# Engineering a nanobody against UPF0235 protein GX298_08445

The target is UPF0235 protein GX298_08445, from Planctomycetota.

Target sequence: MSKRADKTADTSEVSPVPFARFTVKVVPGSSRTQCCGVHDGMMRIRLAAPPEKGKANKALIAYLAGLLSVKKNAVRILSGQAAPIKQIVVEGLDDATVTACLDRATS

Starting nanobody: QVQLQESGGGLVQAGGSLRLSCAASGSISSTDIMGWYRQAPGKQRELVAAISSDGSALYANSVKGRFTISRDNAANTVYLQMNSLKPEDTAVYYCNVDRFLDYASNVQYWGQGTQVTVSS

Backbone model:
Amino acid sequence: MSKRADKTADTSEVSPVPFARFTVKVVPGSSRTQCCGVHDGMMRIRLAAPPEKGKANKALIAYLAGLLSVKKNAVRILSGQAAPIKQIVVEGLDDATVTACLDRATS
Amino acid sequence: QVQLQESGGGLVQAGGSLRLSCAASGSISSTDIMGWYRQAPGKQRELVAAISSDGSALYANSVKGRFTISRDNAANTVYLQMNSLKPEDTAVYYCNVDRFLDYASNVQYWGQGTQVTVSS
Repeated sequence: MSKRADKTADTSEVSPVPFARFTVKVVPGSSRTQCCGVHDGMMRIRLAAPPEKGKANKALIAYLAGLLSVKKNAVRILSGQAAPIKQIVVEGLDDATVTACLDRATS
Repeated sequence: QVQLQESGGGLVQAGGSLRLSCAASGSISSTDIMGWYRQAPGKQRELVAAISSDGSALYANSVKGRFTISRDNAANTVYLQMNSLKPEDTAVYYCNVDRFLDYASNVQYWGQGTQVTVSS
């Protein structure tokens, strides 16, 4: 009589909730938002948004959330709120997944 | 290369407060992110709060408005002020340094953890 496979569930004593961190450089002014490739260790993102503070950051968060298929509240700007160079944190994805998605989106 | 020592954990009644501290030995770069994670028994370790060297912070939704992270760059020390504590905040709290190397390439350093227990 074969035995039923018992629980192999690792109830996850050790696994952290993944998050990814990466640096972007926002380049102003275009008709559409797009990833433009890595330069100097940063993904360049051309951002189609009004120059007003807050609106550009909202647009960036929305763009990245859509691209990475996560909710907007999973994407945060950790530093550089008022600067073109920004550190981004994404909850729920690891670095490799984010890198793959951003590389595929580069045009 | 970076060693982290947490302190300030303990037992507290629901509604109470605790302040966690974590001192880092070794060099901390201006691009390093310091933070706090927590892990309850049988659950995954989760981010509680993180703070950059310029003081910009982010928080897990479950702790917003109750917890405050702060950082003393001269002392390489990160703090977590925990107010209005609830039994579900019971966990081991881990200090973390996330060192930026390059586009999506980071090294993480972890403390040994400090127990926080919130009794009802």

The site spans target strands carrying F19, R21, R76 and L78, and an adjacent hydrophobic patch including F22, V38, M43 and L102. The nanobody initially meets R21 with CDR1 and CDR3, R76 and L78 with CDR2, and the patch with its Y103. Numbering is sequential along each chain, rather than by an antibody scheme.

Every structure and binding effect described here is computed, not measured. Each mutant is built from and compared with the current lead, initially the starting nanobody.

## S56D/L58K/D98F

S56D/L58K/D98F is computed to be unfavorable, and no reliable pose emerges. In the lead, S56 grazes target L78 and S79, L58 packs against target R76, L78 and V89, and D98 forms a salt bridge with target R21. Lysine beside an arginine may be repelled, and phenylalanine cannot form the bridge, but their effects are inseparable here.

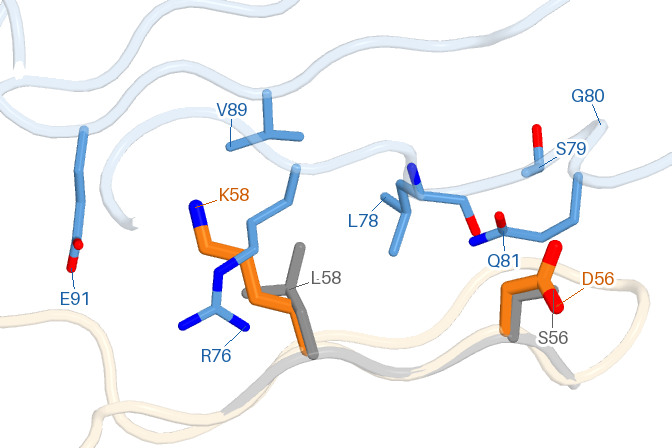
L58K and S56D overlaid on the lead's pose near target R76, L78 and V89, with old side chains gray, new ones orange and target residues blue. Dashes in these pictures mark polar contacts in a single prediction; the text goes by what most predictions agree on, which may be fewer bonds.

## D54S/L58G/R99M

The computed effect of D54S/L58G/R99M is unfavorable, with the binding mode left uncertain. D54 and R99 only brush target S79 and R21, respectively. Glycine removes the L58 side chain that covers target L78 and V89, making it a plausible, though unproven, cause.

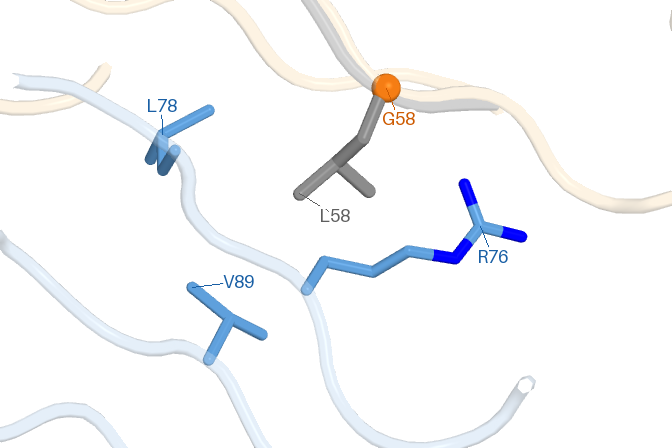
L58G overlaid on the lead's pose beside target R76, L78 and V89.

## S52A/S56Y/D98E

S52A/S56Y/D98E is computed to be unfavorable and cannot be placed with confidence. Both serines lie at the edge of target L78 and S79, where tyrosine needs much more room. Glutamate retains the charge that D98 offers target R21 but extends it farther. Either change in size could matter.

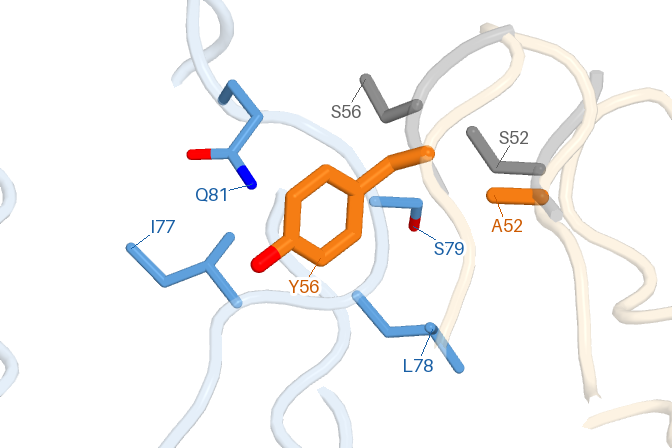
S56Y and S52A near target I77, L78, S79 and Q81.

## S52P/D98S/A104P

S52P/D98S/A104P is computed to be roughly neutral and is not retained. S98 trades the salt bridge with target R21 for a hydrogen bond, while P52 and P104 turn glancing contacts into packing against target S79 and T99. The pose shifts, and nanobody Y103 loses packing on target G41 but hydrogen-bonds to target D103. Gains and losses may cancel.

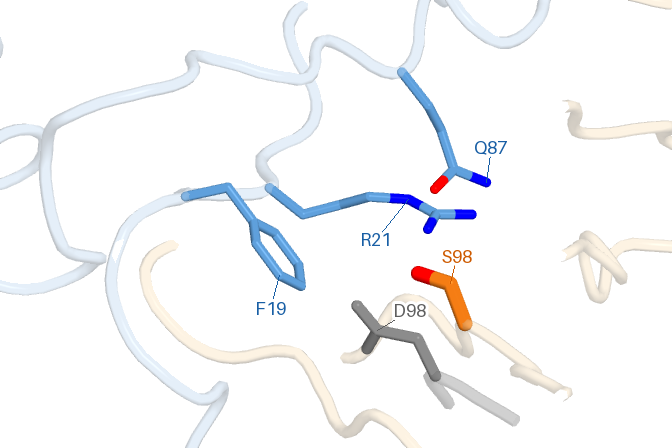
D98S beside target F19, R21 and Q87.

## F100L

For F100L, the computed effect is negligible, so the lead stands. The phenylalanine ring rests on target R21 and T23, which the smaller leucine hardly reaches. That packing apparently contributes little in this background.

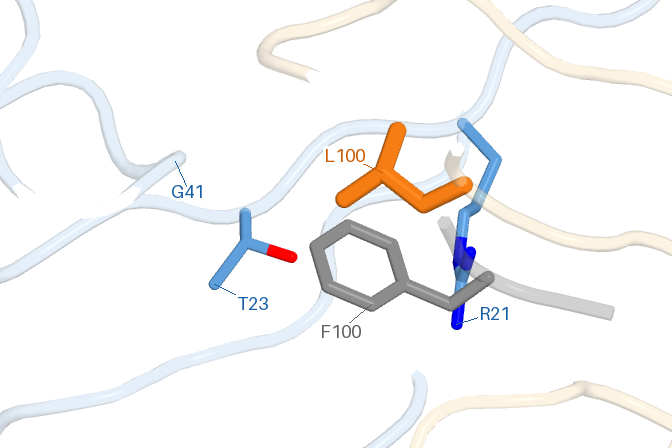
F100L near target R21, T23 and G41.

## Y59D/D102L/Y103L

Y59D/D102L/Y103L is computed to be unfavorable, yielding no dependable complex. In the lead, the Y59 backbone hydrogen-bonds to target R76, D102 skims target G41, and Y103 lies across the hydrophobic patch. Leucine may cover that patch less fully than a ring, although the other mutations could share responsibility.

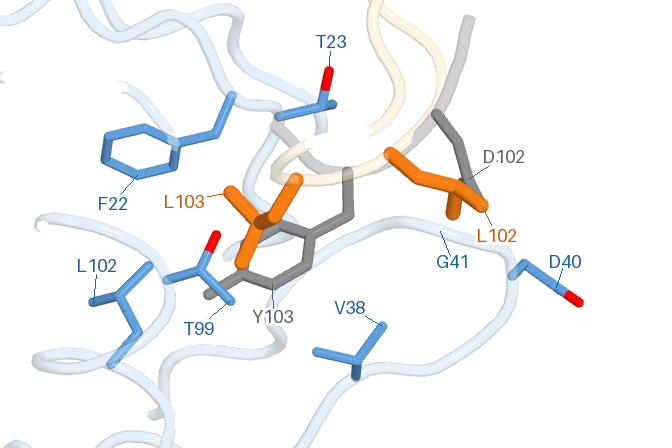
Y103L and D102L near target F22, V38, G41 and L102.

## T31N

T31N makes little computed difference and is set aside. This CDR1 residue's backbone hydrogen bond moves from target R21 to Q87, against which nanobody I33 now also packs. The exchange appears about even.

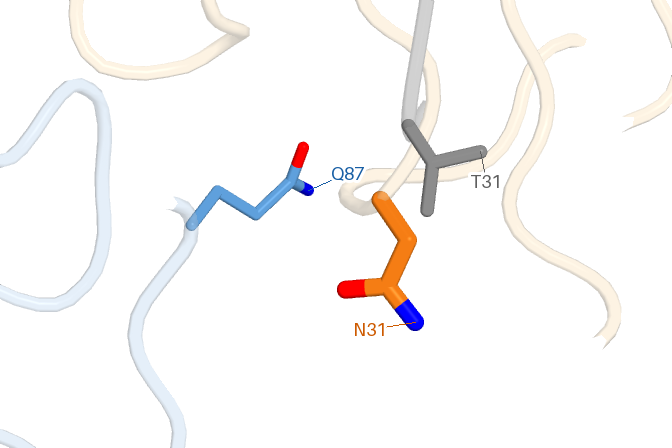
T31N beside target Q87.

## D98E

On its own, D98E is computed to be unfavorable, with no trustworthy pose. Aspartate engages target R21 through both a salt bridge and a backbone hydrogen bond. Because glutamate has the same charge, its extra methylene probably disturbs this geometry. This mutation could also account for the result of S52A/S56Y/D98E.

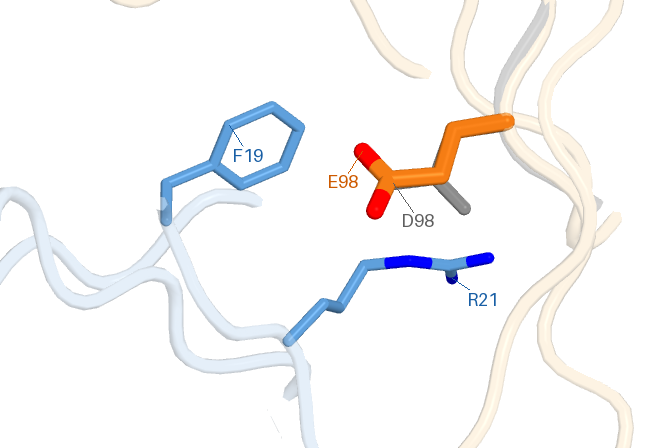
D98E overlaid on the lead's pose next to target F19 and R21.

## Y103F

Y103F is computed to be favorable and becomes the current lead. The ring keeps its packing against target F22, V38, G41, M43 and L102 and adds M42, while giving up T99 and a backbone hydrogen bond with G41. Removing the hydroxyl likely suits these largely nonpolar surroundings, where a polar group is costly to bury.

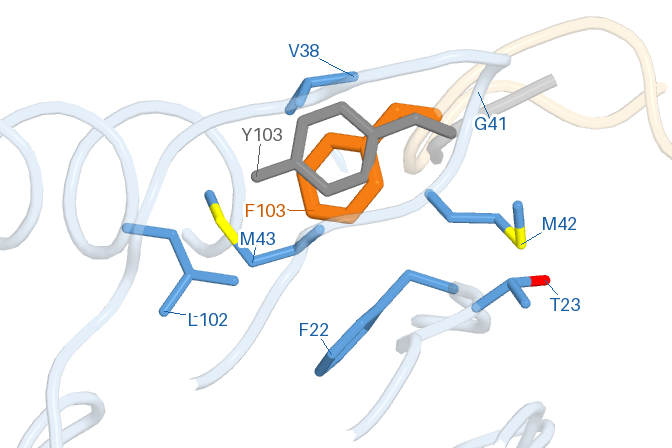
Y103F among target F22, V38, M42, M43 and L102.

## D54E/N106R/Q108F

The computed effect of D54E/N106R/Q108F is favorable, and all three mutations are carried forward. D54 only grazes target S79, whereas E54 packs against it and hydrogen-bonds to the target G80 backbone. N106 bonds to the target R21 backbone; R106 instead bonds to the F19 backbone, lies along R21 and forms a salt bridge with target D95. F108 replaces a faint contact with target F19 by packing on V17.

The pose shifts, and nanobody S52 now hydrogen-bonds to the target L78 backbone. The longer or larger side chains seem to reach new partners, but none can be credited individually.

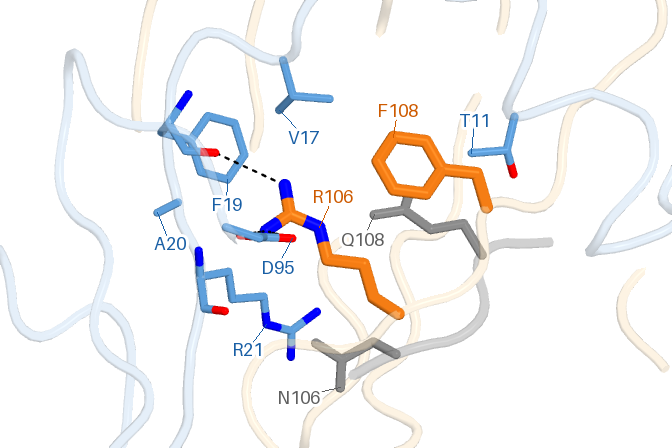
N106R and Q108F near target V17, F19, R21 and D95.

## I33L/S52K/S56T

I33L/S52K/S56T is computed to be unfavorable. L33 packs on target R21 and L78, as isoleucine does. Both serines, however, hydrogen-bond to the target L78 backbone in the lead, and neither replacement does: K52 bonds to target S79, and T56 scarcely meets L78. The pose shifts, and nanobody E54 loses its contacts with target S79 and G80, suggesting that bulkier residues unsettle CDR2.

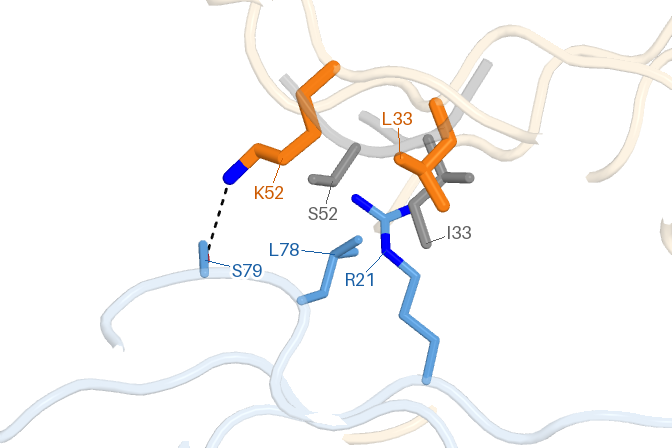
I33L and S52K near target R21, L78 and S79.

## D32W

For D32W, the computed outcome is unfavorable. Aspartate lightly touches target R21, while tryptophan finds no stable partner. The pose moves, breaking the hydrogen bonds from the nanobody's D98 backbone to target R21 and from its R106 to target F19. The cost therefore seems indirect, perhaps arising from accommodating a large ring in CDR1.

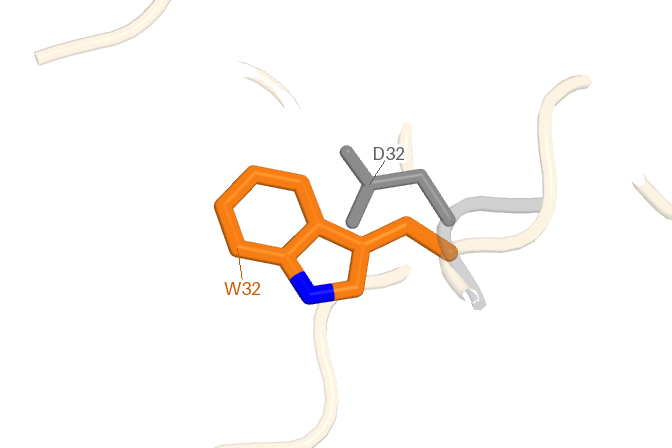
D32W, with no target residue near enough to be shown.

## I33L

I33L alone is computed to be strongly favorable, giving a new lead. Leucine preserves the packing on target R21 and L78 and also reaches F19. Nanobody L58 gains packing on target L78 and V89, and F100 on target R21. Moving the side-chain branch outward probably improves the fit against these strands. By implication, the penalty in I33L/S52K/S56T comes from one or both serine replacements.

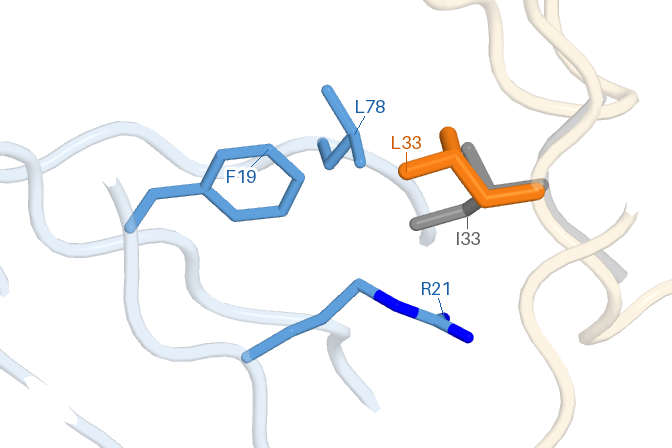
I33L against target F19, R21 and L78.

## S30A/S56Y/R106Y

S30A/S56Y/R106Y is computed to be strongly unfavorable. Y106 still packs on target R21 but lacks arginine's salt bridge to target D95 and hydrogen bond to F19. Y56 swaps the bond to the target L78 backbone for one to Q81, and A30 loses a marginal contact with target Q87. In the altered pose, nanobody L33 also leaves target F19. The lost polar anchors may together explain the large drop.

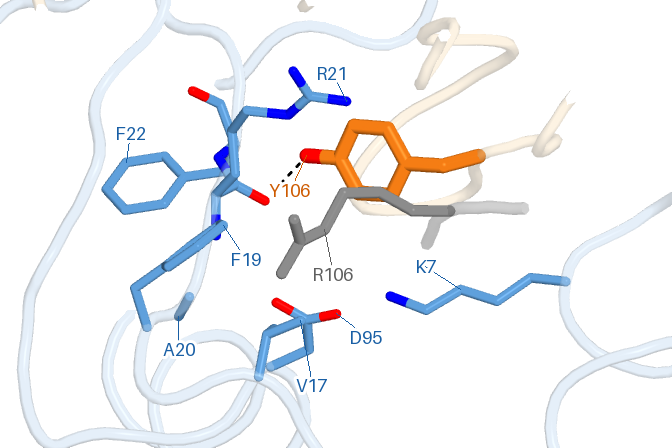
R106Y near target F19, R21 and D95.

## L33A/F100L/Y109F

The computed effect of L33A/F100L/Y109F is unfavorable. Alanine gives up leucine's packing on target F19 and only skims R21 and L78. L100 keeps target R21 and F22 but loses Q87, and position 109 makes no lasting contact with either side chain. Since F100L is neutral in an earlier background, L33A is the likeliest cause, though it is not tested alone.

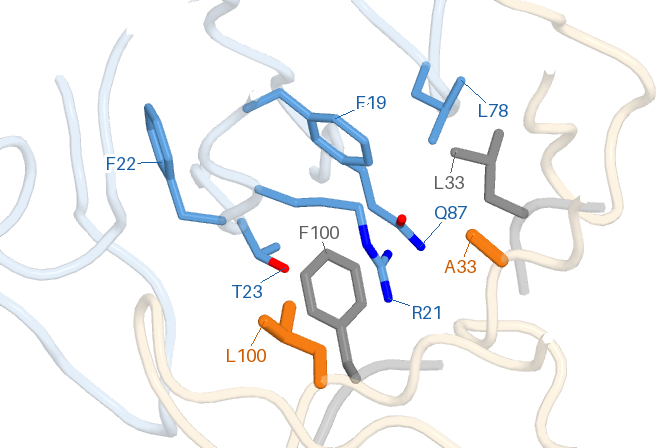
F100L and L33A near target F19, R21, F22 and L78.

## D98L

D98L is computed to be highly unfavorable. Leucine loses both the salt bridge and the backbone hydrogen bond to target R21, and merely brushes target F19. As the pose shifts, nanobody T31 and L33 also release R21, suggesting that aspartate helps organize the surrounding interface.

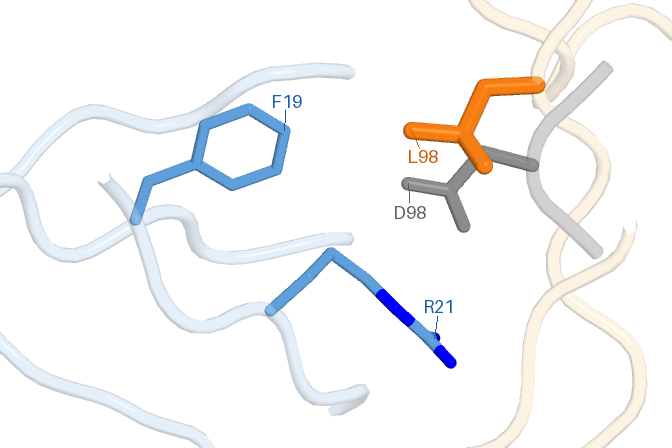
D98L beside target F19 and R21.

## I33L/D54E/Y103F/N106R/Q108F

The best design overall combines these five mutations. Its interface is modelled with confidence, and it is predicted to bind far better than the starting nanobody.

Final sequence: QVQLQESGGGLVQAGGSLRLSCAASGSISSTDLMGWYRQAPGKQRELVAAISSEGSALYANSVKGRFTISRDNAANTVYLQMNSLKPEDTAVYYCNVDRFLDFASRVFYWGQGTQVTVSS

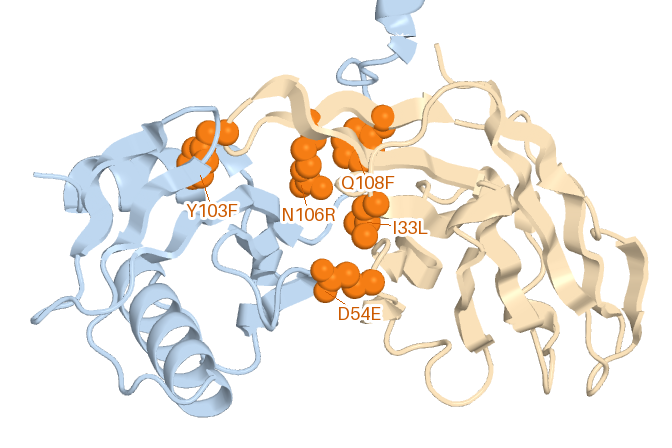
The final complex, with the target pale blue, the nanobody pale orange and the mutated side chains as orange spheres.

## What the target wants from a binder

The predictions favor a short, polar partner for target R21 at nanobody position 98. Aspartate is retained, serine is tolerated in one combination, and glutamate and leucine are each unfavorable alone.

They also favor closely fitted hydrophobic side chains. Leucine at 33 spans target F19, R21 and L78, leucine at 58 covers target L78 and V89, and phenylalanine at 103 suits the patch around target F22, V38 and M43 better than tyrosine.

Around this core, the preferred design has serines at 52 and 56 bonding to the target L78 backbone. Glutamate at 54, arginine at 106 and phenylalanine at 108, favored as a group, reach target G80, D95 and V17, respectively.

The predictions argue against tryptophan at 32 and longer or nonpolar residues at 98. Combined mutants also caution, less conclusively, against shrinking 33, replacing L58 with glycine or lysine, crowding the CDR2 serines, or removing the ring at 103 or the arginine at 106.